The target is a type II toxin-antitoxin system VapC family toxin from an unclassified Methylocystis.

Target sequence: MSLVLDSSVALAYCFDEEITPQILATFDRVIDEGIVVPSLWRYEVANVLALAERRGRVTLGFPKIAFDRFEKISIVLDEESDEQAWTTTIRLAALYNLTVYDAAYLELAQRRRLPLATLDAALAQAARVAGVETLI

Starting nanobody, numbered sequentially rather than by an antibody scheme: QVQLVESGGGLVQPGGSLRLSCVDSRSILMFFSVNWYRQAPGKERELVAALRLDESTNYADSVKGRFTISRDNAKNTVYLQMRDLKPEDTAVYYCNLTGLLAGSTTPWGQGTQVTVSS

Folding the sequences together gives this model.
Amino acid sequence: MSLVLDSSVALAYCFDEEITPQILATFDRVIDEGIVVPSLWRYEVANVLALAERRGRVTLGFPKIAFDRFEKISIVLDEESDEQAWTTTIRLAALYNLTVYDAAYLELAQRRRLPLATLDAALAQAARVAGVETLI
Amino acid sequence: QVQLVESGGGLVQPGGSLRLSCVDSRSILMFFSVNWYRQAPGKERELVAALRLDESTNYADSVKGRFTISRDNAKNTVYLQMRDLKPEDTAVYYCNLTGLLAGSTTPWGQGTQVTVSS
Repeated sequence: MSLVLDSSVALAYCFDEEITPQILATFDRVIDEGIVVPSLWRYEVANVLALAERRGRVTLGFPKIAFDRFEKISIVLDEESDEQAWTTTIRLAALYNLTVYDAAYLELAQRRRLPLATLDAALAQAARVAGVETLI
Repeated sequence: QVQLVESGGGLVQPGGSLRLSCVDSRSILMFFSVNWYRQAPGKERELVAALRLDESTNYADSVKGRFTISRDNAKNTVYLQMRDLKPEDTAVYYCNLTGLLAGSTTPWGQGTQVTVSS
């Protein structure tokens, strides 16, 4: 069974100092079962890695290494997420005091009845209140 | 849980070479930094070589220039190529996914014995 993975969890694998037992357990599941993400996910991952490279946090060329590794995971782009942005997603953002970007993950997980993995405490709390299983 | 298995150890003469292998049955090694450690009798376990996610490497001073860590993602294997072996390299060698998160990583495996003797 797939899961919704927000970019915060995916990026924790890219930075060794951020890896925890929960992150390792979640990634083991990600490799086995794949992920479902909104289209913004790829841009979020790319943006963080590009900034990390520019600022010297990672070596030159690291983003390509990370992208190549992510491409070996089953990544399904949810085609309905964009259609929800101005309806359900913005309402969830208002209801739980989330950014619209964070609410997109909550909307997707709720609509597909999938568990959500996130390191963002506000998103995780909102997911639990909304009846979405959280993995972290 | 992921299980790591070390192999490739043996008895070798000084100046000889060995290549150690670290494999796992879940094919996840390519997604993590991998470290090699060794423990000689009566000594504490020490970091020998590290292969980070960005493919950068780090070596203990005692092995720098003689040991090379690498990975083959197609075989899901991390190697420690040891050249110009010396008696002081005699130890049990272990691989593990992280040293910085020691309480949160895979359990230590059985290791592989390397013995360098004349």

All structures and outcomes here are computed predictions, and none is an experimental measurement.

## Step 1: D54A

Problem: Does D54A, in CDR2, give the nanobody better predicted affinity than the starting design has?

Solution: No, predicted affinity is about equal. The mutation trades an acidic side chain for a methyl group, but neither version docks convincingly, so there are no reliable contacts to compare. The starting design remains the parent sequence.

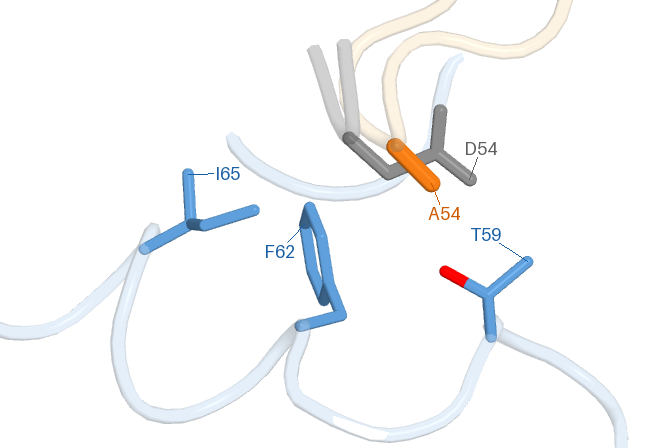
D54A near the target's Thr59, Phe62 and Ile65, with the old side chain in gray, the new one in orange and target residues in blue. Each close-up shows one of several predicted models, with close polar atoms joined by dashes; a bond that most other predictions lack is treated as absent in the text.

## Step 2: S104D

Problem: Suppose we keep only variants predicted to improve binding. Does S104D, in CDR3, qualify?

Solution: It doesn't; predicted binding is flat. With or without the added negative charge, the nanobody finds no dependable position on the target. The parent sequence stands.

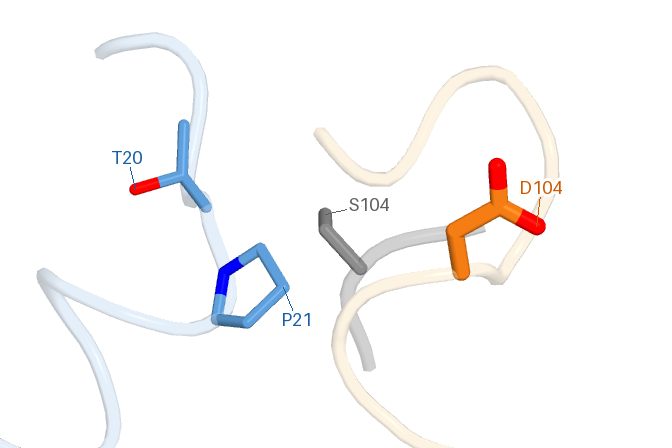
S104D with the target's Thr20 and Pro21.

## Step 3: F32L and L53I

Problem: Which way does predicted affinity move with F32L in CDR1 and L53I in CDR2?

Solution: It stays about where it is. Both mutations exchange one hydrophobic side chain for another, and the placement remains uncertain, so we learn little about either position. Neither is kept.

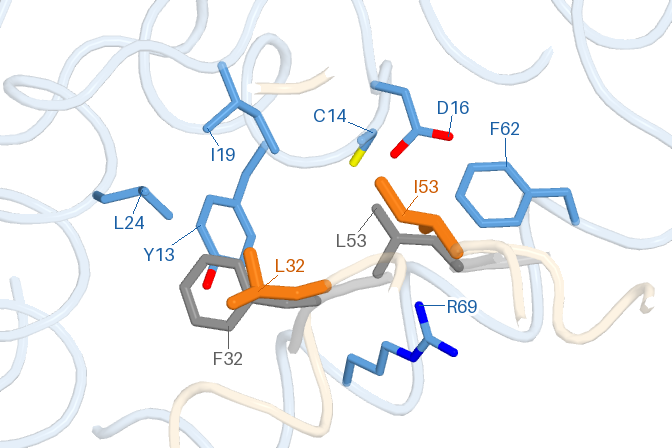
F32L and L53I among target residues including Cys14, Ile19, Leu24 and Arg69.

## Step 4: L101K and A102L

Problem: Are L101K and A102L, neighbors in CDR3, together predicted to strengthen or weaken binding?

Solution: They are predicted to strengthen it. The nanobody now takes up a credible pose, in which its Lys101 grazes the target's Glu17, Ile19 and Thr20, while its Leu102 makes no consistent contact. A lysine plausibly suits the neighborhood of an acidic glutamate better than a leucine does, but the contacts are light and we cannot divide the credit. Both mutations enter the parent sequence.

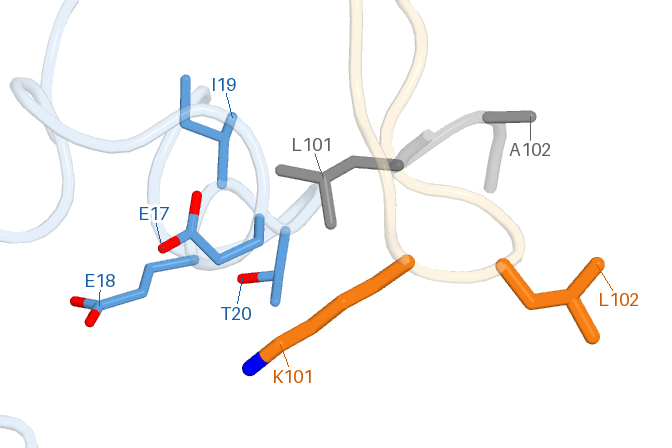
L101K and A102L beside target residues Glu17 to Thr20, with the earlier binder laid onto the new pose.

## Step 5: D54V and T106S

Problem: Is predicted binding gained or reduced with D54V in CDR2 and T106S in CDR3?

Solution: It is reduced in the prediction. In the parent sequence, Asp54 hydrogen-bonds to the target's Thr59 and rests against it, while Thr106 brushes the target's Leu24. The variant no longer docks reliably. Valine's side chain cannot form that hydrogen bond, which may matter, though the loss of threonine's methyl group could also contribute. Both mutations are dropped.

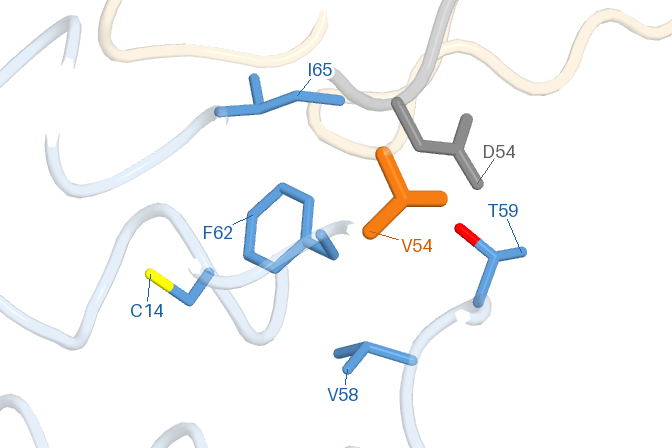
D54V with target residues including Val58, Thr59 and Phe62.

## Step 6: S33N and L100R

Problem: Do S33N in CDR1 and L100R in CDR3 give better predicted affinity than the parent sequence has?

Solution: No, predicted affinity is poorer. The binder's Ser33 hydrogen-bonds to the target's Asp16, and its Leu100 lightly touches Asp16 and Glu17. After the mutations, the pose becomes uncertain. Arginine might look like a natural partner for two acids, but its length may fit badly here, or asparagine may spoil the geometry that serine provides. We keep the parent sequence.

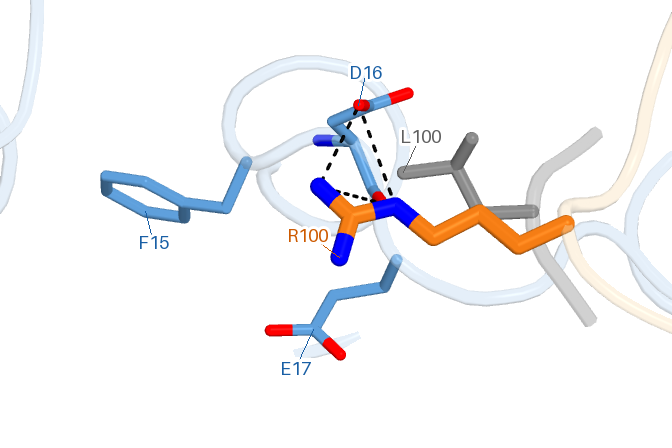
L100R beside the target's Phe15, Asp16 and Glu17.

## Step 7: R26K and T98G

Problem: If the price of admission is better predicted binding, does the pair of R26K in CDR1 and T98G in CDR3 qualify?

Solution: It qualifies; predicted binding goes up. The binder's Arg26 forms salt bridges with the target's Asp28 and Asp32, packs against Asp28 and hydrogen-bonds to its backbone. Lys26 retains only the bridge to Asp32. Gly98 just grazes the target's Asp16, where Thr98 presses against it, and the binder's Thr105 gains packing on the target's Pro21.

The mutated residues lose contacts, so their own interactions do not explain the gain. Perhaps CDR3 settles more comfortably. Both mutations are carried forward.

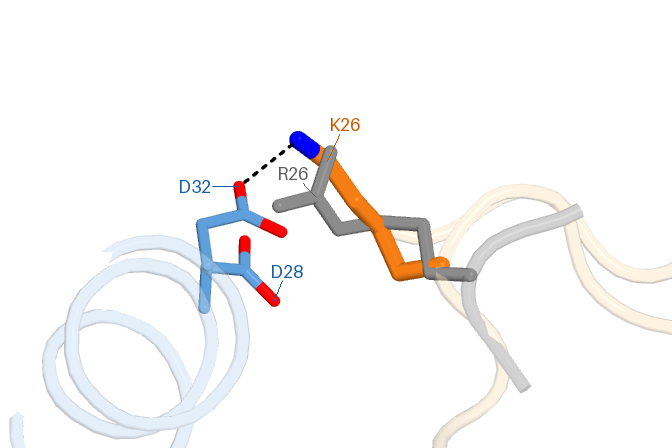
R26K with the target's Asp28 and Asp32.

## Step 8: R52Y

Problem: In which direction does R52Y, in CDR2, move predicted affinity?

Solution: Downward, in the prediction. Neither arginine nor tyrosine at this position keeps steady contact with the target, so the effect appears indirect. The binder's Leu53 gains packing on the target's Arg69, but CDR3 loosens: Lys101, Leu102 and Thr105 lose their packing on the target's Glu17, Ile19 and Pro21, respectively. Arg52 stays.

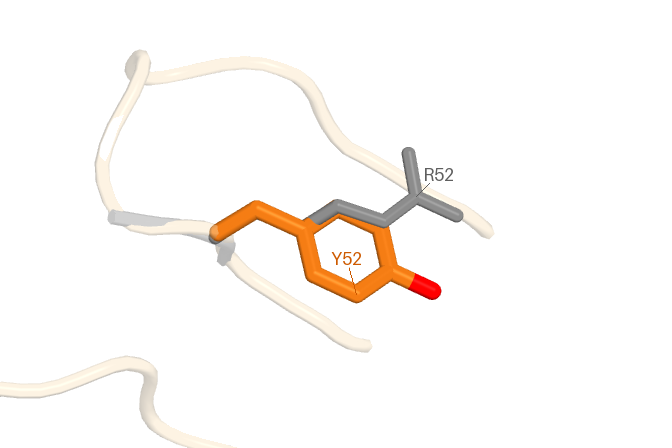
R52Y, with no target residue near enough to be drawn.

## Step 9: L100P

Problem: Is the L100P variant, altered in CDR3, predicted to bind more strongly or more weakly?

Solution: It is predicted to bind more strongly. Where Leu100 only skims the target's Asp16, Pro100 sits against both Asp16 and Glu17. The binder's Leu102 also gains packing on the target's Thr20 and Pro21. Proline's ring restricts the backbone, so a reasonable inference is that it holds the loop in a shape that fits this surface. L100P joins the parent sequence.

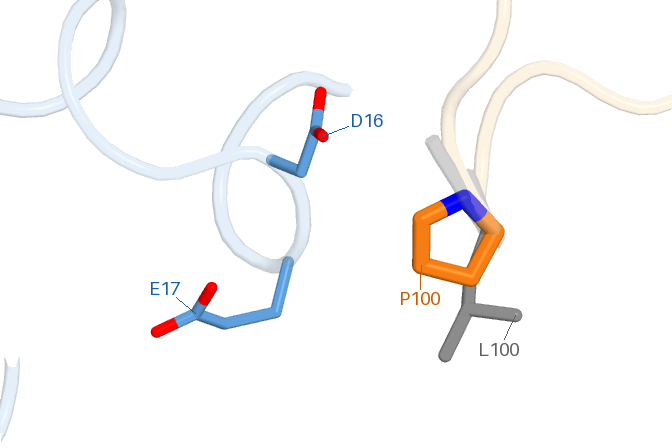
L100P with the target's Asp16 and Glu17.

## Step 10: G98P and P100G

Problem: Is predicted binding gained or reduced when G98P and P100G swap these residues within CDR3?

Solution: Predicted binding is reduced. Pro98 grazes the target's Asp16 just as Gly98 does, but Gly100 loses the packing on Asp16 and Glu17. Next door, the binder's Lys101 gives up its hydrogen bond to the Glu17 backbone and its packing on Glu17 and Thr20. New contact between the binder's Thr105 and the target's Leu24 does not compensate. The loop seems to care where its rigidity sits, although either mutation could be responsible. The swap is discarded.

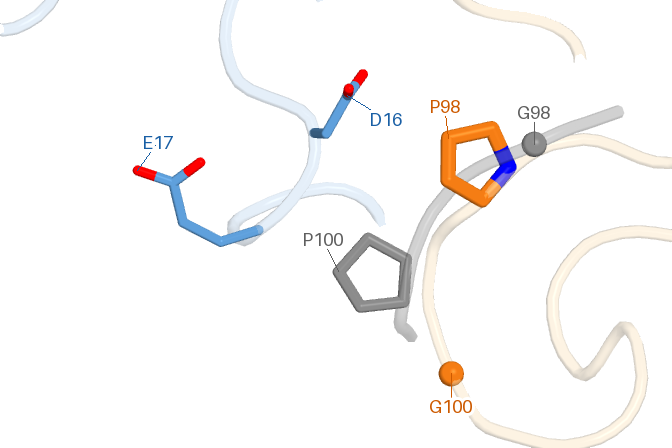
G98P and P100G near the target's Asp16 and Glu17.

## Step 11: R52Y

Problem: With Pro100 in the parent sequence, does R52Y give better predicted affinity?

Solution: No, predicted affinity is about equal. Tyr52 brushes the target's Asp16, whereas Arg52 has no lasting contact. The CDR3 losses of step 8 do not recur, perhaps because Pro100 steadies the loop. The same mutation can thus behave differently in different backgrounds. With nothing gained, Arg52 remains.

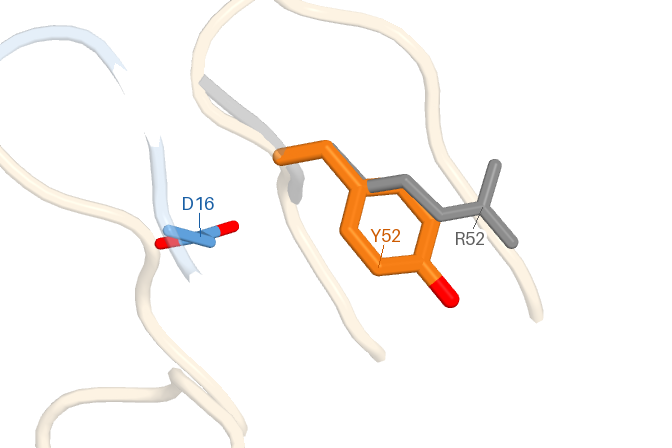
R52Y beside the target's Asp16.

## Step 12: D54Q and G98K

Problem: We can afford only variants with better predicted binding. Does the pair of D54Q in CDR2 and G98K in CDR3 qualify?

Solution: It doesn't; predicted binding falls sharply. Gln54 lies against the target's Val58, Thr59 and Phe62 but lacks the hydrogen bond that Asp54 makes to Thr59. Lys98, like glycine, only grazes the target's Asp16 and forms no salt bridge. The binder's Lys101 also loses its backbone hydrogen bond and packing with the target's Glu17. Weakened polar anchoring in both loops may explain the fall. Neither mutation is kept.

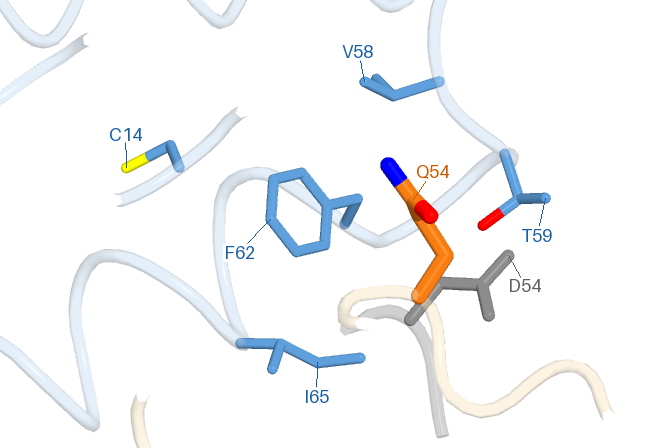
D54Q among target residues including Val58, Thr59 and Phe62.

## Step 13: D54I and T106I

Problem: Where does predicted affinity go with D54I in CDR2 and T106I in CDR3?

Solution: Steeply downward, in the prediction. Ile54 packs against the target's Thr59 and Phe62, without the hydrogen bond to Thr59. Ile106 turns threonine's light touch on the target's Leu24 into real packing, and the binder's Thr105 joins it there. More hydrophobic contact is evidently not enough.

Since a pose emerged, every variant replacing Asp54 has fared worse, which suggests that its hydrogen bond matters. Each carries a second mutation, however, and D54A alone makes no difference in the undocked starting design. The parent sequence stands.

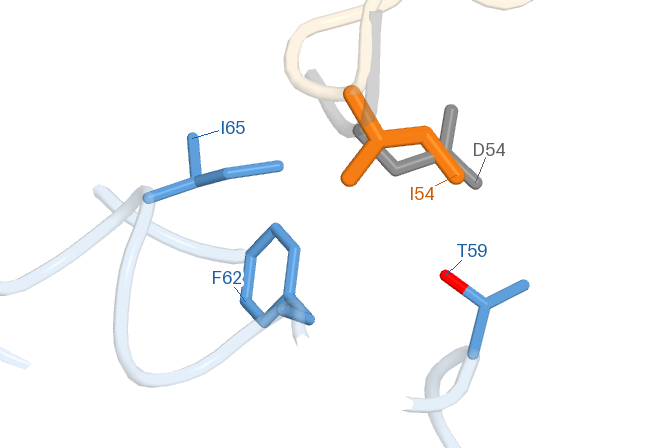
D54I with the target's Thr59, Phe62 and Ile65.

## Step 14: F31W and E55Y

Problem: Are F31W in CDR1 and E55Y in CDR2 predicted to strengthen or weaken binding?

Solution: Neither; predicted binding stays about the same. The binder's Phe31 nestles against the target's Phe27, Ile31, Arg69 and Ile73. The larger Trp31 gives up Ile31, keeps the others and reaches Tyr13 and Phe70. Meanwhile, Tyr55 trades the salt bridge between Glu55 and the target's Arg69 for packing on Ile65. The effects may cancel, or both may be small. Neither mutation is adopted.

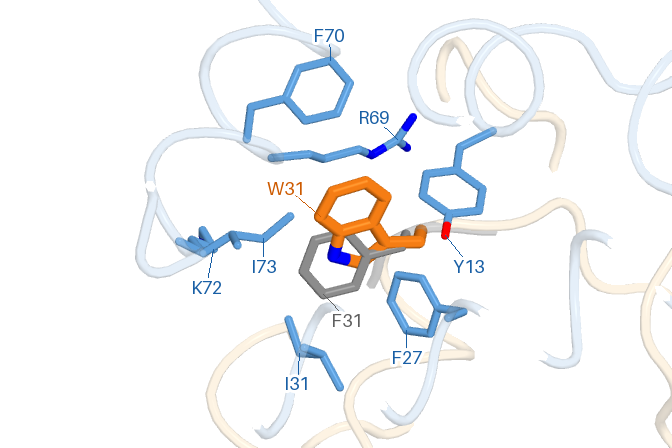
F31W among target residues including Tyr13, Phe27, Arg69, Phe70 and Ile73.

## Step 15: K101R and L102K

Problem: Is predicted binding gained or reduced with K101R and L102K in CDR3?

Solution: Predicted binding is greatly reduced. In the parent sequence, Lys101 hydrogen-bonds to the backbone of the target's Glu17 and packs on Glu17 and Thr20, while Leu102 covers the target's Ile19, Thr20, Pro21 and Leu24. Neither replacement holds a steady contact, and the binder's Pro100 comes away from the target's Asp16 and Glu17. A charged lysine probably suits that largely nonpolar patch poorly, though arginine at 101 may share the blame. Both are dropped.

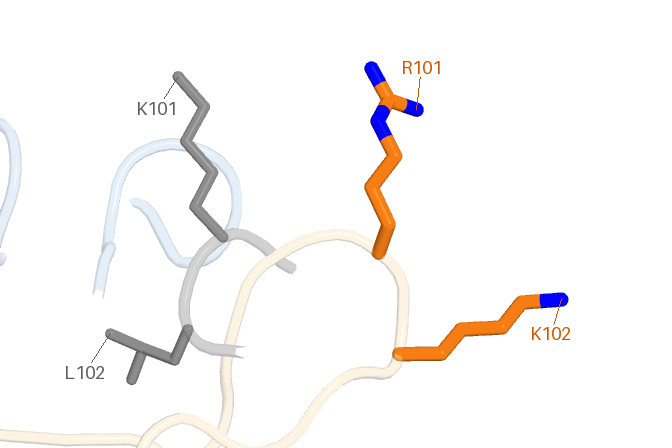
K101R and L102K, with the earlier binder laid onto the new pose and no target residue near enough to be drawn.

## What this target wants

The best design comes from step 9 and carries R26K, T98G, L100P, L101K and A102L. Its predicted binding is far better than that of the starting design, and its modelled interface is moderately confident.

Final sequence: QVQLVESGGGLVQPGGSLRLSCVDSKSILMFFSVNWYRQAPGKERELVAALRLDESTNYADSVKGRFTISRDNAKNTVYLQMRDLKPEDTAVYYCNLGGPKLGSTTPWGQGTQVTVSS

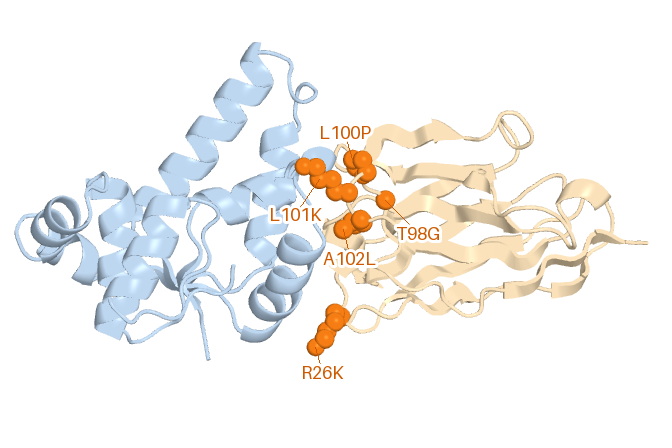
The whole final complex, with the target in pale blue, the binder in pale orange and side chains that differ from the start as orange spheres.

The predictions favor a CDR3 that fits closely along the target from Asp16 to Leu24. That means proline at binder position 100, the only improvement isolated by a single mutation, then lysine at 101 to reach the Glu17 backbone and hydrophobic leucine at 102 to cover Ile19 to Leu24. Glycine at 98 accompanies this arrangement, and Thr105 rests on the target's Pro21.

In CDR1, the modelled interface uses an aromatic residue at 31 against the target's Phe27 and Ile73, with the binder's Phe32 on Ile19, Leu24 and Phe27. A positive side chain at 26 pairs with the target's Asp32, and a small hydroxyl at 33 bonds to Asp16. In CDR2, Leu53 packs along the target's Cys14 to Asp16, and Asp54 hydrogen-bonds to Thr59. Glu55 pairs with the target's Arg69, though a variant without that bridge fares about as well.

The predictions argue against trading the Asp54 hydrogen bond for more packing, moving the proline from position 100, placing a charge at 102, or adding long basic side chains at 98 or 100 merely because acids lie nearby. These cautions all rest on paired mutations, so they apply most firmly to the combinations tried.